# Design review: a nanobody against an Actinomycetes glutaredoxin family protein

The starting design was a 126-residue nanobody (VHH) that sat against a glutaredoxin family protein from Actinomycetes, using all three CDRs and part of its framework.

Target sequence: METERNMTGTSVWTERARVVMLGKPGCHLCEEAWSVITRVTDELGVDRAERSLDEVSEAEREEYWDKIPVTFVDGRRHDFWRVSEERLRSALSS

Starting nanobody: EVQLVESGGGLVQPGGSLRLSCAASGFTGEVLYEYWVRQAPGKGLEWVATISGDGSSTYYVDSVKGRFTISRDNAKKSLYLQMNSLRAEDTAVYYCARLVELDDDDDDDNGLSSYRGQGTLVTVSS

Here is the predicted structure of the unmutated complex.
């Protein structure tokens, strides 16, 4: 067990932007989530990035494959499958 | 103790129906999502369907849309998967799973845990 708090125990790619979505091509839930993310981040003037399950390690793929899309805000897991506009705005306002 | 126990699997002919149940016990914290995954013989795990903890939203993998329905009974704390129009490709071990928020985790913002049961076998064969 790690003795320190490692809130970025997720991989470095989760911090490429303020909002990062892990998904895959052809994923309808990912398209819906990305639309919400794009709108909110454009409104608030913060950056966003997308990451594919094909680009992550096998361990990361095993952790997330059944929960895509996974949204990270400031390197922390935020939501799975869907993204609430209200919740995303709240997370970015801190 | 935290447990998820699936039931309702069995042998059914193509075109038939089955209803899977998942009984949960011992959970504390807020249930964020409940979902089903499956593993066909010789294949990897595949996500099937998810329902939000308040029951307001459901999501399905494309291959089961229109045939499967995920639901829950808040009074009985049970999760269900109604499977209609079954096909040979639906043969798999089905697992229920639950994503919960735990406030008493010593980790800072990582109070999320996912749990998966032992599975129930569904065989679709003529």
């Amino acid at each position: 067990m790690e003795t320190e708090r490692n809130m970025t125990g997720t991989s470095v790619w989760t911090e490429r932007a303020r909002v990062v979505m892990l998904g895959k091509p052809g994923c309808h839930l990912c398209e819906e989530a990305w639309s919400v993310i794009t709108r909110v981040t454009d409104e608030l003037g913060v950056d966003r990035a997308e990451r594919s399950l094909d680009e992550v390690s096998e361990a990361e793929r095993e952790e997330y494959w059944d929960k895509i899309p996974v949204t990270f805000v400031d390197g922390r897991r935020h939501d799975f499958w869907r993204v609430s506009e209200e919740r995303l705005r709240s997370a970015l306002s801190s | 103790e935290v447990q998820l126990v699936e039931s309702g699997g069995g042998l059914v002919q193509p075109g038939g129906s089955l209803r899977l149940s998942c009984a949960a016990s011992g959970f504390t914290g807020e249930v964020l999502y409940e979902y089903w995954v499956r593993q066909a013989p010789g294949k990897g795990l595949e996500w099937v369907a998810t329902i939000s903890g308040d029951g307001s939203s459901t999501y399905y993998v494309d291959s089961v849309k229109g045939r499967f329905t995920i639901s829950r009974d808040n009074a009985k704390k049970s999760l269900y998967l109604q499977m209609n129009s079954l096909r040979a490709e639906d043969t798999a071990v089905y697992y229920c799973a639950r994503l919960v928020e735990l406030d008493d985790d010593d980790d800072d913002d990582n109070g999320l845990s996912s749990y998966r049961g032992q599975g129930t076998l569904v065989t679709v064969s003529s």

Residues are numbered sequentially along each chain, not by an antibody scheme. All structures and changes in binding described here were computed, and none was measured.

The interface centered on target W81, a loop residue surrounded by binder Y33 and Y35 of CDR1, framework W47, and T50 and Y59 of CDR2. Binder Y35 also hydrogen-bonded to target D66, W47 touched target L29 and D66, and Y59 lay against target R82. Framework V37 and L45 covered target W65. CDR3 met the target's strand residues, with binder L99 and L112 against F80 and binder N110 hydrogen-bonded to R77.

Every mutation was in the binder. Each trial was built on and compared with the reference, the best design up to that point, which at first was the starting design.

## Trial 1: D107->L and D108->E

Neither of these CDR3 aspartates had a lasting contact with the target. Changing them to leucine and glutamate was predicted to weaken binding, and the pair was dropped. The variant could not be placed reliably, and the old contacts did not explain the loss.

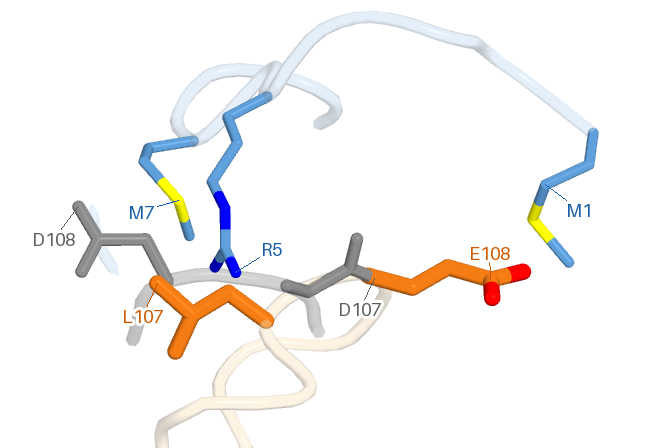
D107->L and D108->E overlaid on the reference pose near target M1, R5 and M7, with old side chains gray, new ones orange and target residues blue. Only one of the repeated predictions is pictured each time, with dashes for its possible hydrogen bonds; the text counts only contacts that most of the models share.

## Trial 2: Y35->N and L112->A

Binder Y35 hydrogen-bonded to target D66 and lay against W81, while binder L112 touched target F80. Computed binding went down with the smaller residues, so the reference stood. No dependable pose emerged. Asparagine probably lacked the reach and ring surface of tyrosine, although trimming the leucine may also have contributed.

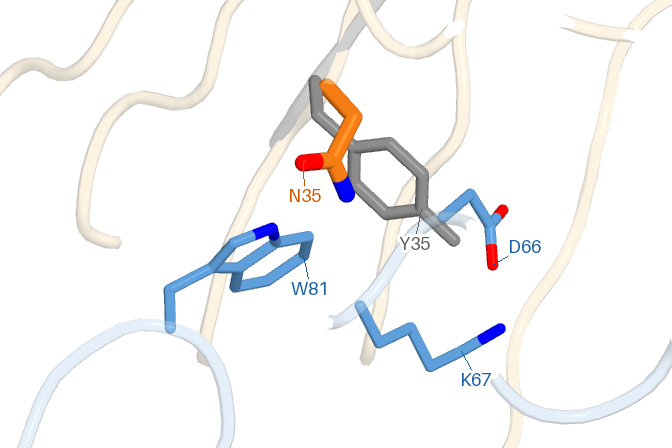
Y35->N on the reference pose, with target D66, K67 and W81.

## Trial 3: E34->D and S113->K

This trial shortened an acidic side chain in CDR1 and added a positive charge in CDR3, both at positions without a steady target contact. Computed binding was essentially unchanged, and neither mutation was kept. The new residues also stayed clear of the target, which probably accounted for the flat result.

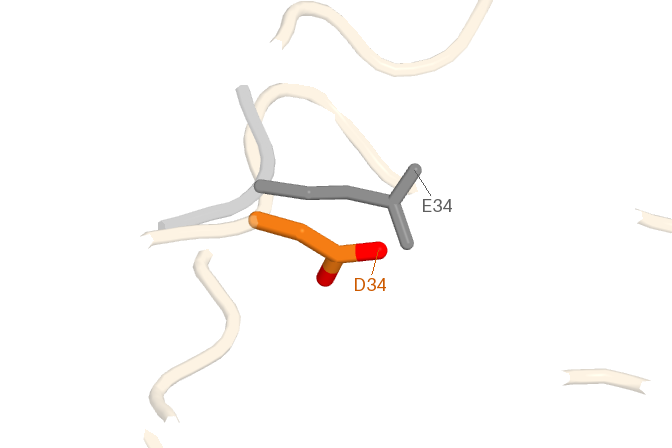
E34->D, with no target residue near enough to be drawn.

## Trial 4: Y33->V and D108->P

Binder Y33 rested against target W81, whereas D108 in CDR3 had no regular partner. The pair was disfavored by the calculation and set aside. With the pose uncertain, the cause could only be inferred: valine may have covered too little of the tryptophan, or proline may have restricted the loop unhelpfully.

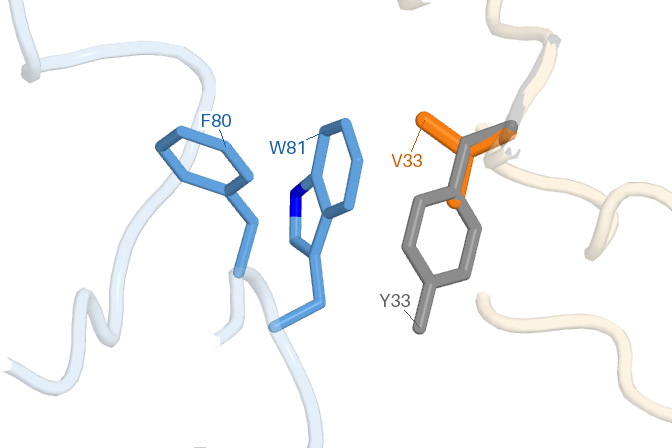
Y33->V on the reference pose, beside target F80 and W81.

## Trial 5: Y33->M and N110->D

Methionine replaced the CDR1 tyrosine next to target W81, and aspartate replaced the CDR3 asparagine that hydrogen-bonded to target R77. The variant was expected to be a weaker binder and was not retained. Its contacts could not be assigned with confidence. A flexible chain may have been a poor substitute for a flat ring, but the two mutations were not separated.

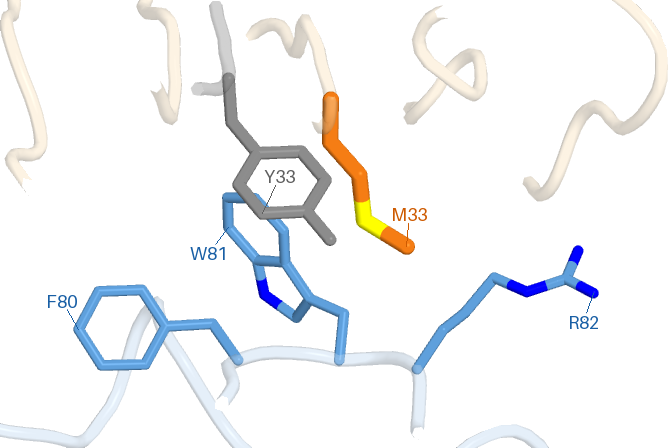
Y33->M with target F80, W81 and R82.

## Trial 6: D109->H and L112->G

In CDR3, D109 had no persistent contact and L112 lay against target F80. The calculation showed little preference between this variant and the reference, which stayed in place.

The nanobody did shift. Its H109 grazed target R77, the backbones of its G112 and N110 hydrogen-bonded to that arginine, and N110 also met target R76. These gains may have offset the lost leucine packing.

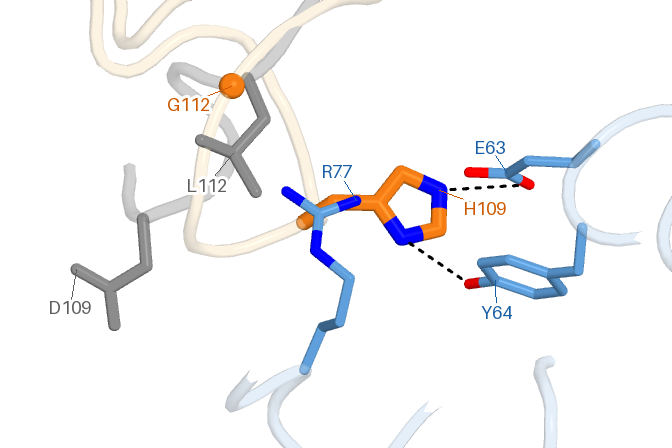
D109->H and L112->G near target E63, Y64 and R77, with the earlier binder overlaid on the new pose.

## Trial 7: D108->E and L112->G

The leucine on target F80 was again removed, this time alongside a longer acid at the unengaged binder position 108. Predicted affinity stayed about level, and the reference was kept. In a shifted pose, binder E108 touched target T8 and binder G112 brushed target R77. Together with trial 6, this suggested that the nanobody could compensate for losing L112 by repositioning.

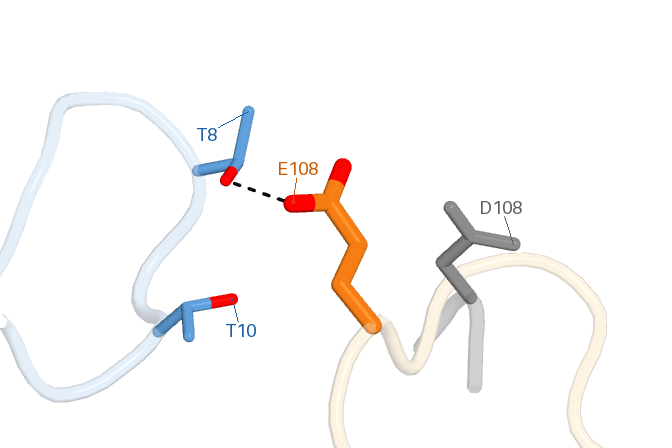
D108->E near target T8 and T10, with the earlier binder overlaid on the new pose.

## Trial 8: D108->E and D109->H

These mutations changed neighboring CDR3 aspartates, neither in steady contact with the target, and left binder L112 intact. Together they were expected to reduce affinity, and they were discarded. No reliable pose was available to explain why. Each had been tolerated beside L112->G, so their effects may have depended on the rest of the loop.

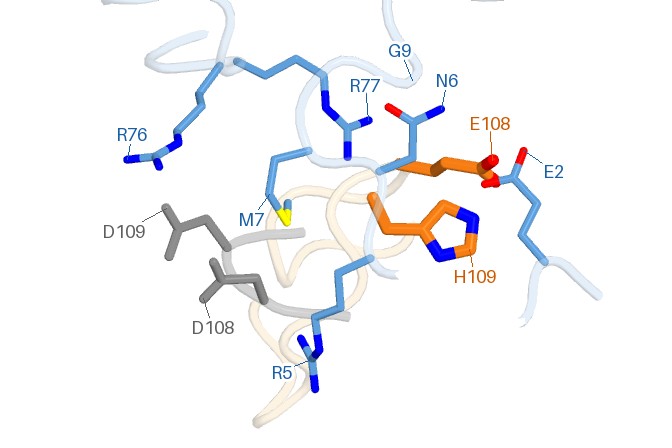
D108->E and D109->H on the reference pose, near target residues including R5, M7, R76 and R77.

## Trial 9: D109->Y and N110->D

Binder D109 had no stable partner, while its CDR3 neighbor N110 hydrogen-bonded to target R77. Computed binding went up, and the double mutant became the reference.

Binder Y109 now lay against target R77, and binder D110 made no steady contact. An aromatic ring suits the flat, positively charged end of arginine, so that packing may have outweighed the lost hydrogen bond. The pair also moved a negative charge one position along the loop, and neither mutation could be credited alone.

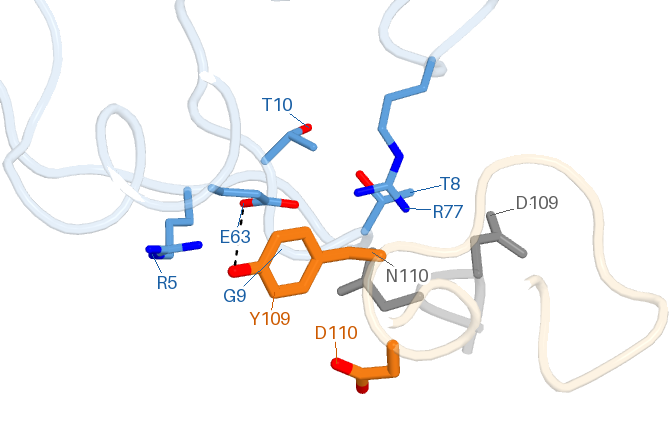
D109->Y and N110->D near target T8, E63 and R77, with the earlier binder overlaid on the new pose.

## Trial 10: Y59->F and D110->N

Y59 in CDR2, which lay against target W81 and R82, lost its hydroxyl, and the unengaged binder D110 reverted to asparagine. The calculation disfavored the combination, so the trial 9 design remained the reference. The variant had no well-defined placement. Either the missing hydroxyl or the loss of negative charge from CDR3 could have been responsible.

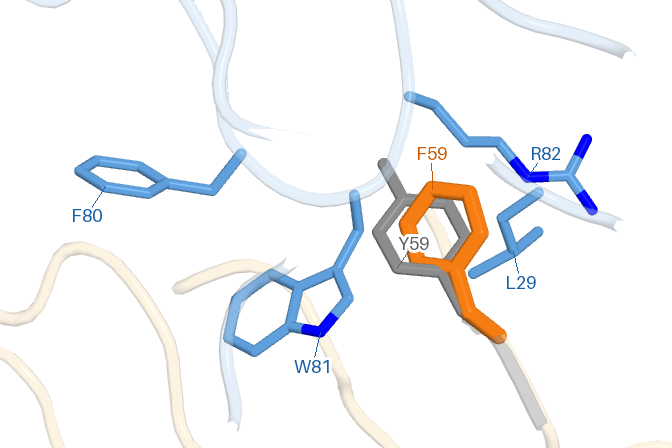
Y59->F on the reference pose, with target L29, F80, W81 and R82.

## Trial 11: Y59->F and D108->E

The same change to the ring beside target W81 and R82 was paired with lengthening binder D108, which had lacked a steady contact. This was predicted to strengthen binding greatly, and both mutations joined Y109 and D110 in the new reference.

Binder F59 kept the tyrosine's partners and also reached L29 on a target helix, while binder E108 only skimmed target R76. New hydrogen bonds appeared elsewhere, from binder Y33 to target D79 and R82 and from binder S57 to target R82. The less polar ring may have settled against the leucine and brought its neighbors into bonding range. Both mutations had also appeared in disfavored variants, however, so the gain could be assigned only to the combination in this background.

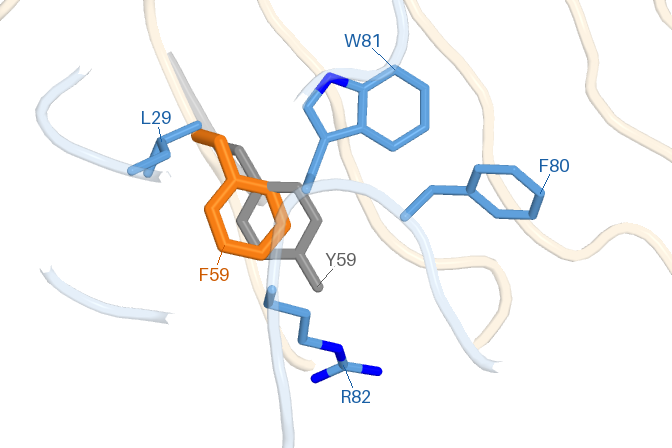
Y59->F among target L29, F80, W81 and R82.

## Trial 12: Y33->R and Y109->H

Binder Y33 now hydrogen-bonded to target D79, R82 and the backbone of F80, with its ring against F80 and W81. Binder Y109 bonded through its backbone to target R77. Computed binding fell sharply when both were replaced, and the reference was unchanged. No trustworthy pose resulted. Arginine could in principle have paired with target D79, but it removed the ring and probably put positive charge near target R82. The histidine's share was unknown.

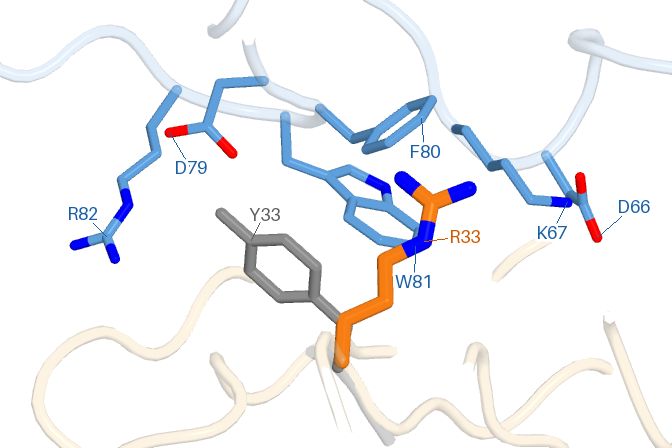
Y33->R on the reference pose, with target D66, K67, D79, F80, W81 and R82.

## Trial 13: Y33->H and T50->D

Both binder residues flanked target W81, Y33 from CDR1 with its hydrogen bonds and T50 from CDR2. The variant was expected to be a much weaker binder and was dropped. Its position on the target was unresolved. Histidine, though aromatic, was probably too short to reach the partners of the tyrosine hydroxyl, and aspartate may have been costly to bury beside a tryptophan.

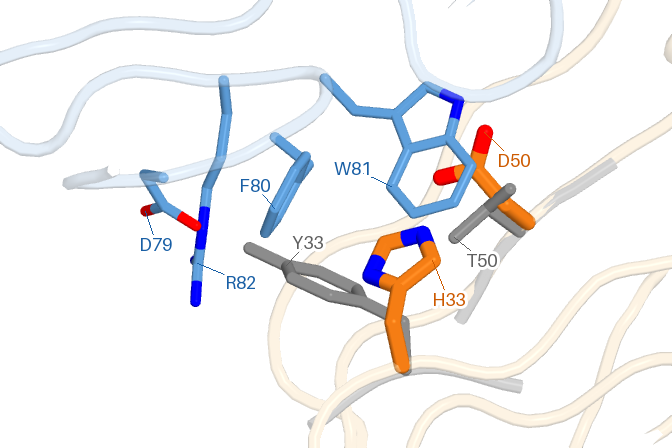
Y33->H and T50->D on the reference pose, facing target D79, F80, W81 and R82.

## Trial 14: Y33->N and D110->Q

Amides replaced binder Y33, which engaged target D79 through R82, and binder D110, which only grazed target R77. The calculation strongly disfavored the pair, and neither was carried forward. New contacts could not be established. Asparagine can form hydrogen bonds, but it presumably offered neither the length nor the packing surface of tyrosine. Neutralizing position 110 may have added to the loss.

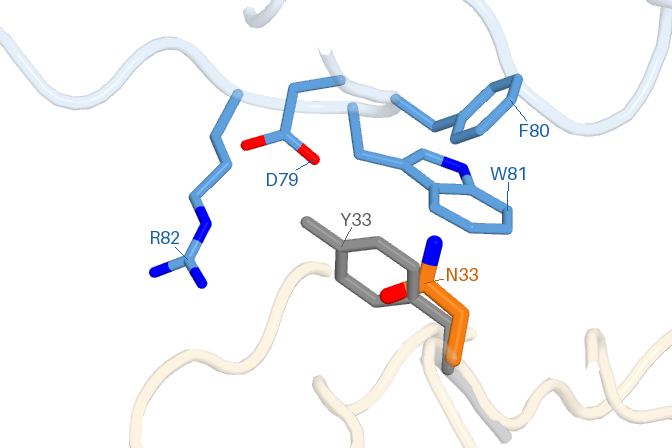
Y33->N on the reference pose, next to target D79, F80, W81 and R82.

## Trial 15: Y35->F and F59->G

In the reference, binder Y35 hydrogen-bonded to target D66 and K67 and touched W81, while binder F59 contacted target L29, W81 and R82. The mutations were expected to reduce affinity markedly and were rejected. The variant found no convincing pose. Phenylalanine lacked the bonding hydroxyl and glycine removed a whole packing side chain, so the trial could not show the value of the hydroxyl alone.

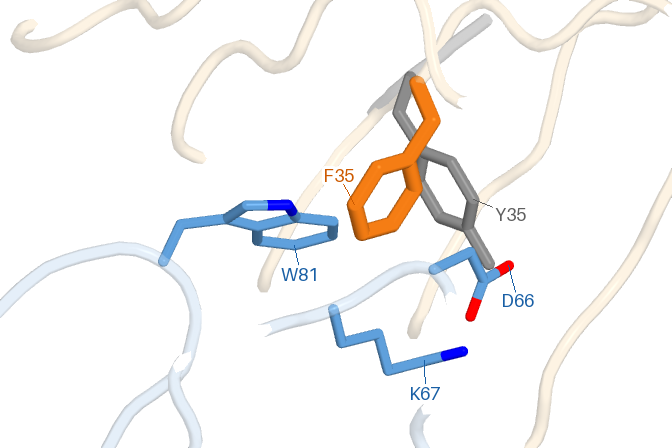
Y35->F on the reference pose, with target D66, K67 and W81.

## Trial 16: Y35->K and S57->D

Charges were introduced at binder Y35, between target D66, K67 and W81, and at S57 in CDR2, which hydrogen-bonded to target R82. Computed binding went far down, leaving the reference as it was. Salt bridges to target D66 and R82 were conceivable, but no reliable pose supported them. Lysine gave up the aromatic ring and may have been repelled by target K67, while aspartate may not have fitted where serine did.

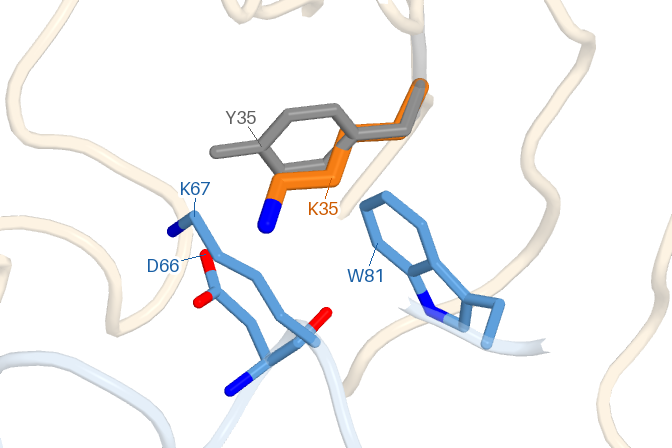
Y35->K on the reference pose, near target D66, K67 and W81.

## Trial 17: Y35->I and T50->I

Isoleucine replaced two binder residues that bordered target W81, of which Y35 also bonded to target D66 and K67. This was predicted to weaken binding severely, and the variant was set aside. It could not be confidently positioned. Hydrophobicity alone seemed insufficient here: isoleucine could not supply the tyrosine's hydrogen bonds, and it may have crowded the space that threonine occupied.

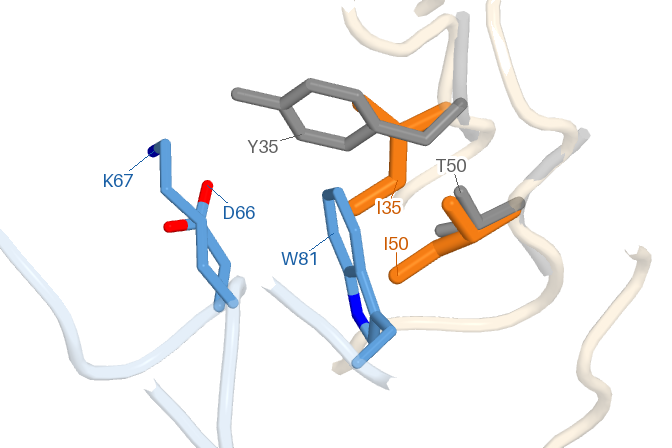
Y35->I and T50->I on the reference pose, with target D66, K67 and W81.

## Trial 18: Y109->H and D110->N

Both CDR3 residues sat by target R77, Y109 making a backbone hydrogen bond and D110 a marginal contact. A far weaker binder was predicted, so both were retained as they were. The variant's pose was uncertain, and these modest contacts did not explain so large a loss, since histidine has the same backbone. The larger ring or the negative charge may have helped hold the loop near the arginine.

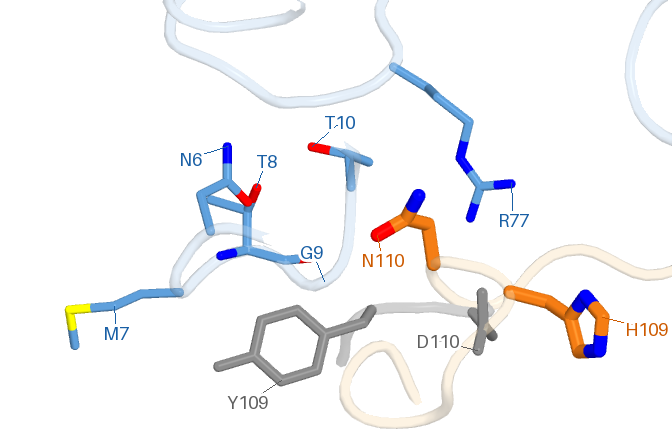
Y109->H and D110->N on the reference pose, near target N6, M7, T8, G9, T10 and R77.

## Trial 19: Y35->N and L99->M

Binder Y35 bonded to target D66 and K67 and lay against W81, and L99 in CDR3 touched target K67 and F80. The pair was heavily disfavored by the calculation and was not adopted. No dependable pose was obtained. As in trial 2, the short asparagine was a likely cause, though the more flexible methionine was never tested alone.

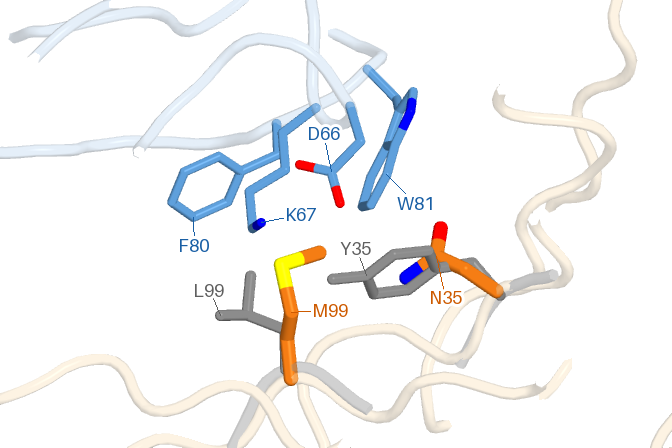
Y35->N and L99->M on the reference pose, with target D66, K67, F80 and W81.

## The resulting design: Y59->F, D108->E, D109->Y and N110->D

The best design overall came from trial 11. It was expected to be a much stronger binder than the start, although its modelled interface carried only moderate confidence.

Final nanobody: EVQLVESGGGLVQPGGSLRLSCAASGFTGEVLYEYWVRQAPGKGLEWVATISGDGSSTFYVDSVKGRFTISRDNAKKSLYLQMNSLRAEDTAVYYCARLVELDDDDDEYDGLSSYRGQGTLVTVSS

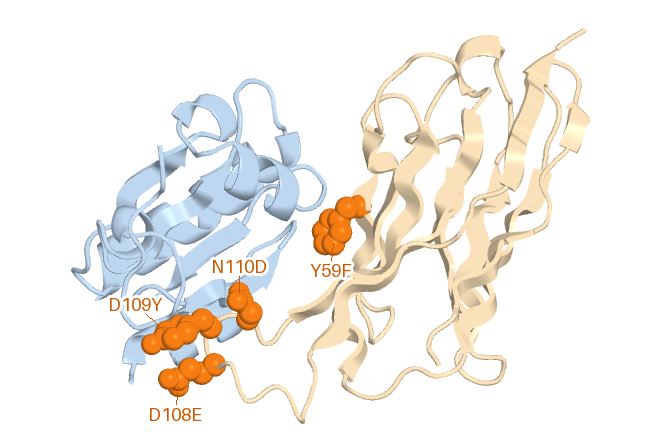
The whole final complex, with the target pale blue, the binder pale orange and side chains that differ from the start as orange spheres.

## What the predictions favored against this target

The predictions favored a largely aromatic surround for target W81, built from binder Y33, Y35, W47 and F59 with the small, neutral T50. Positions 33 and 35 appeared to need a ring with a hydrogen-bonding tip, Y33 for target D79, R82 and the F80 backbone, and Y35 for target D66 and K67. Every variant that replaced either tyrosine was disfavored, though each carried a second mutation. At binder position 59, phenylalanine reached target L29 and was favored in the company of binder E108, Y109 and D110.

Near target R77, the preferred CDR3 had tyrosine at 109 and aspartate at 110, and all later variants that altered either lost computed binding. Binder L99 and L112 supplied nonpolar contact with target F80, although glycine at 112 was tolerated in the starting background with a shifted pose. Small polar side chains lined the edges, binder S57 bonding to target R82 and binder S114 to target K67. Framework V37 and L45 on target W65, and framework D62 on target H28, completed the interface but were never varied.

The predictions argued against shortening, charging or removing the rings around target W81, and gave no support to adding charges at binder positions 33, 35 or 57 merely because an opposite charge lay nearby. They also cautioned against treating CDR3 positions 107 to 110 as free to change, since computed binding moved in both directions there despite sparse contacts.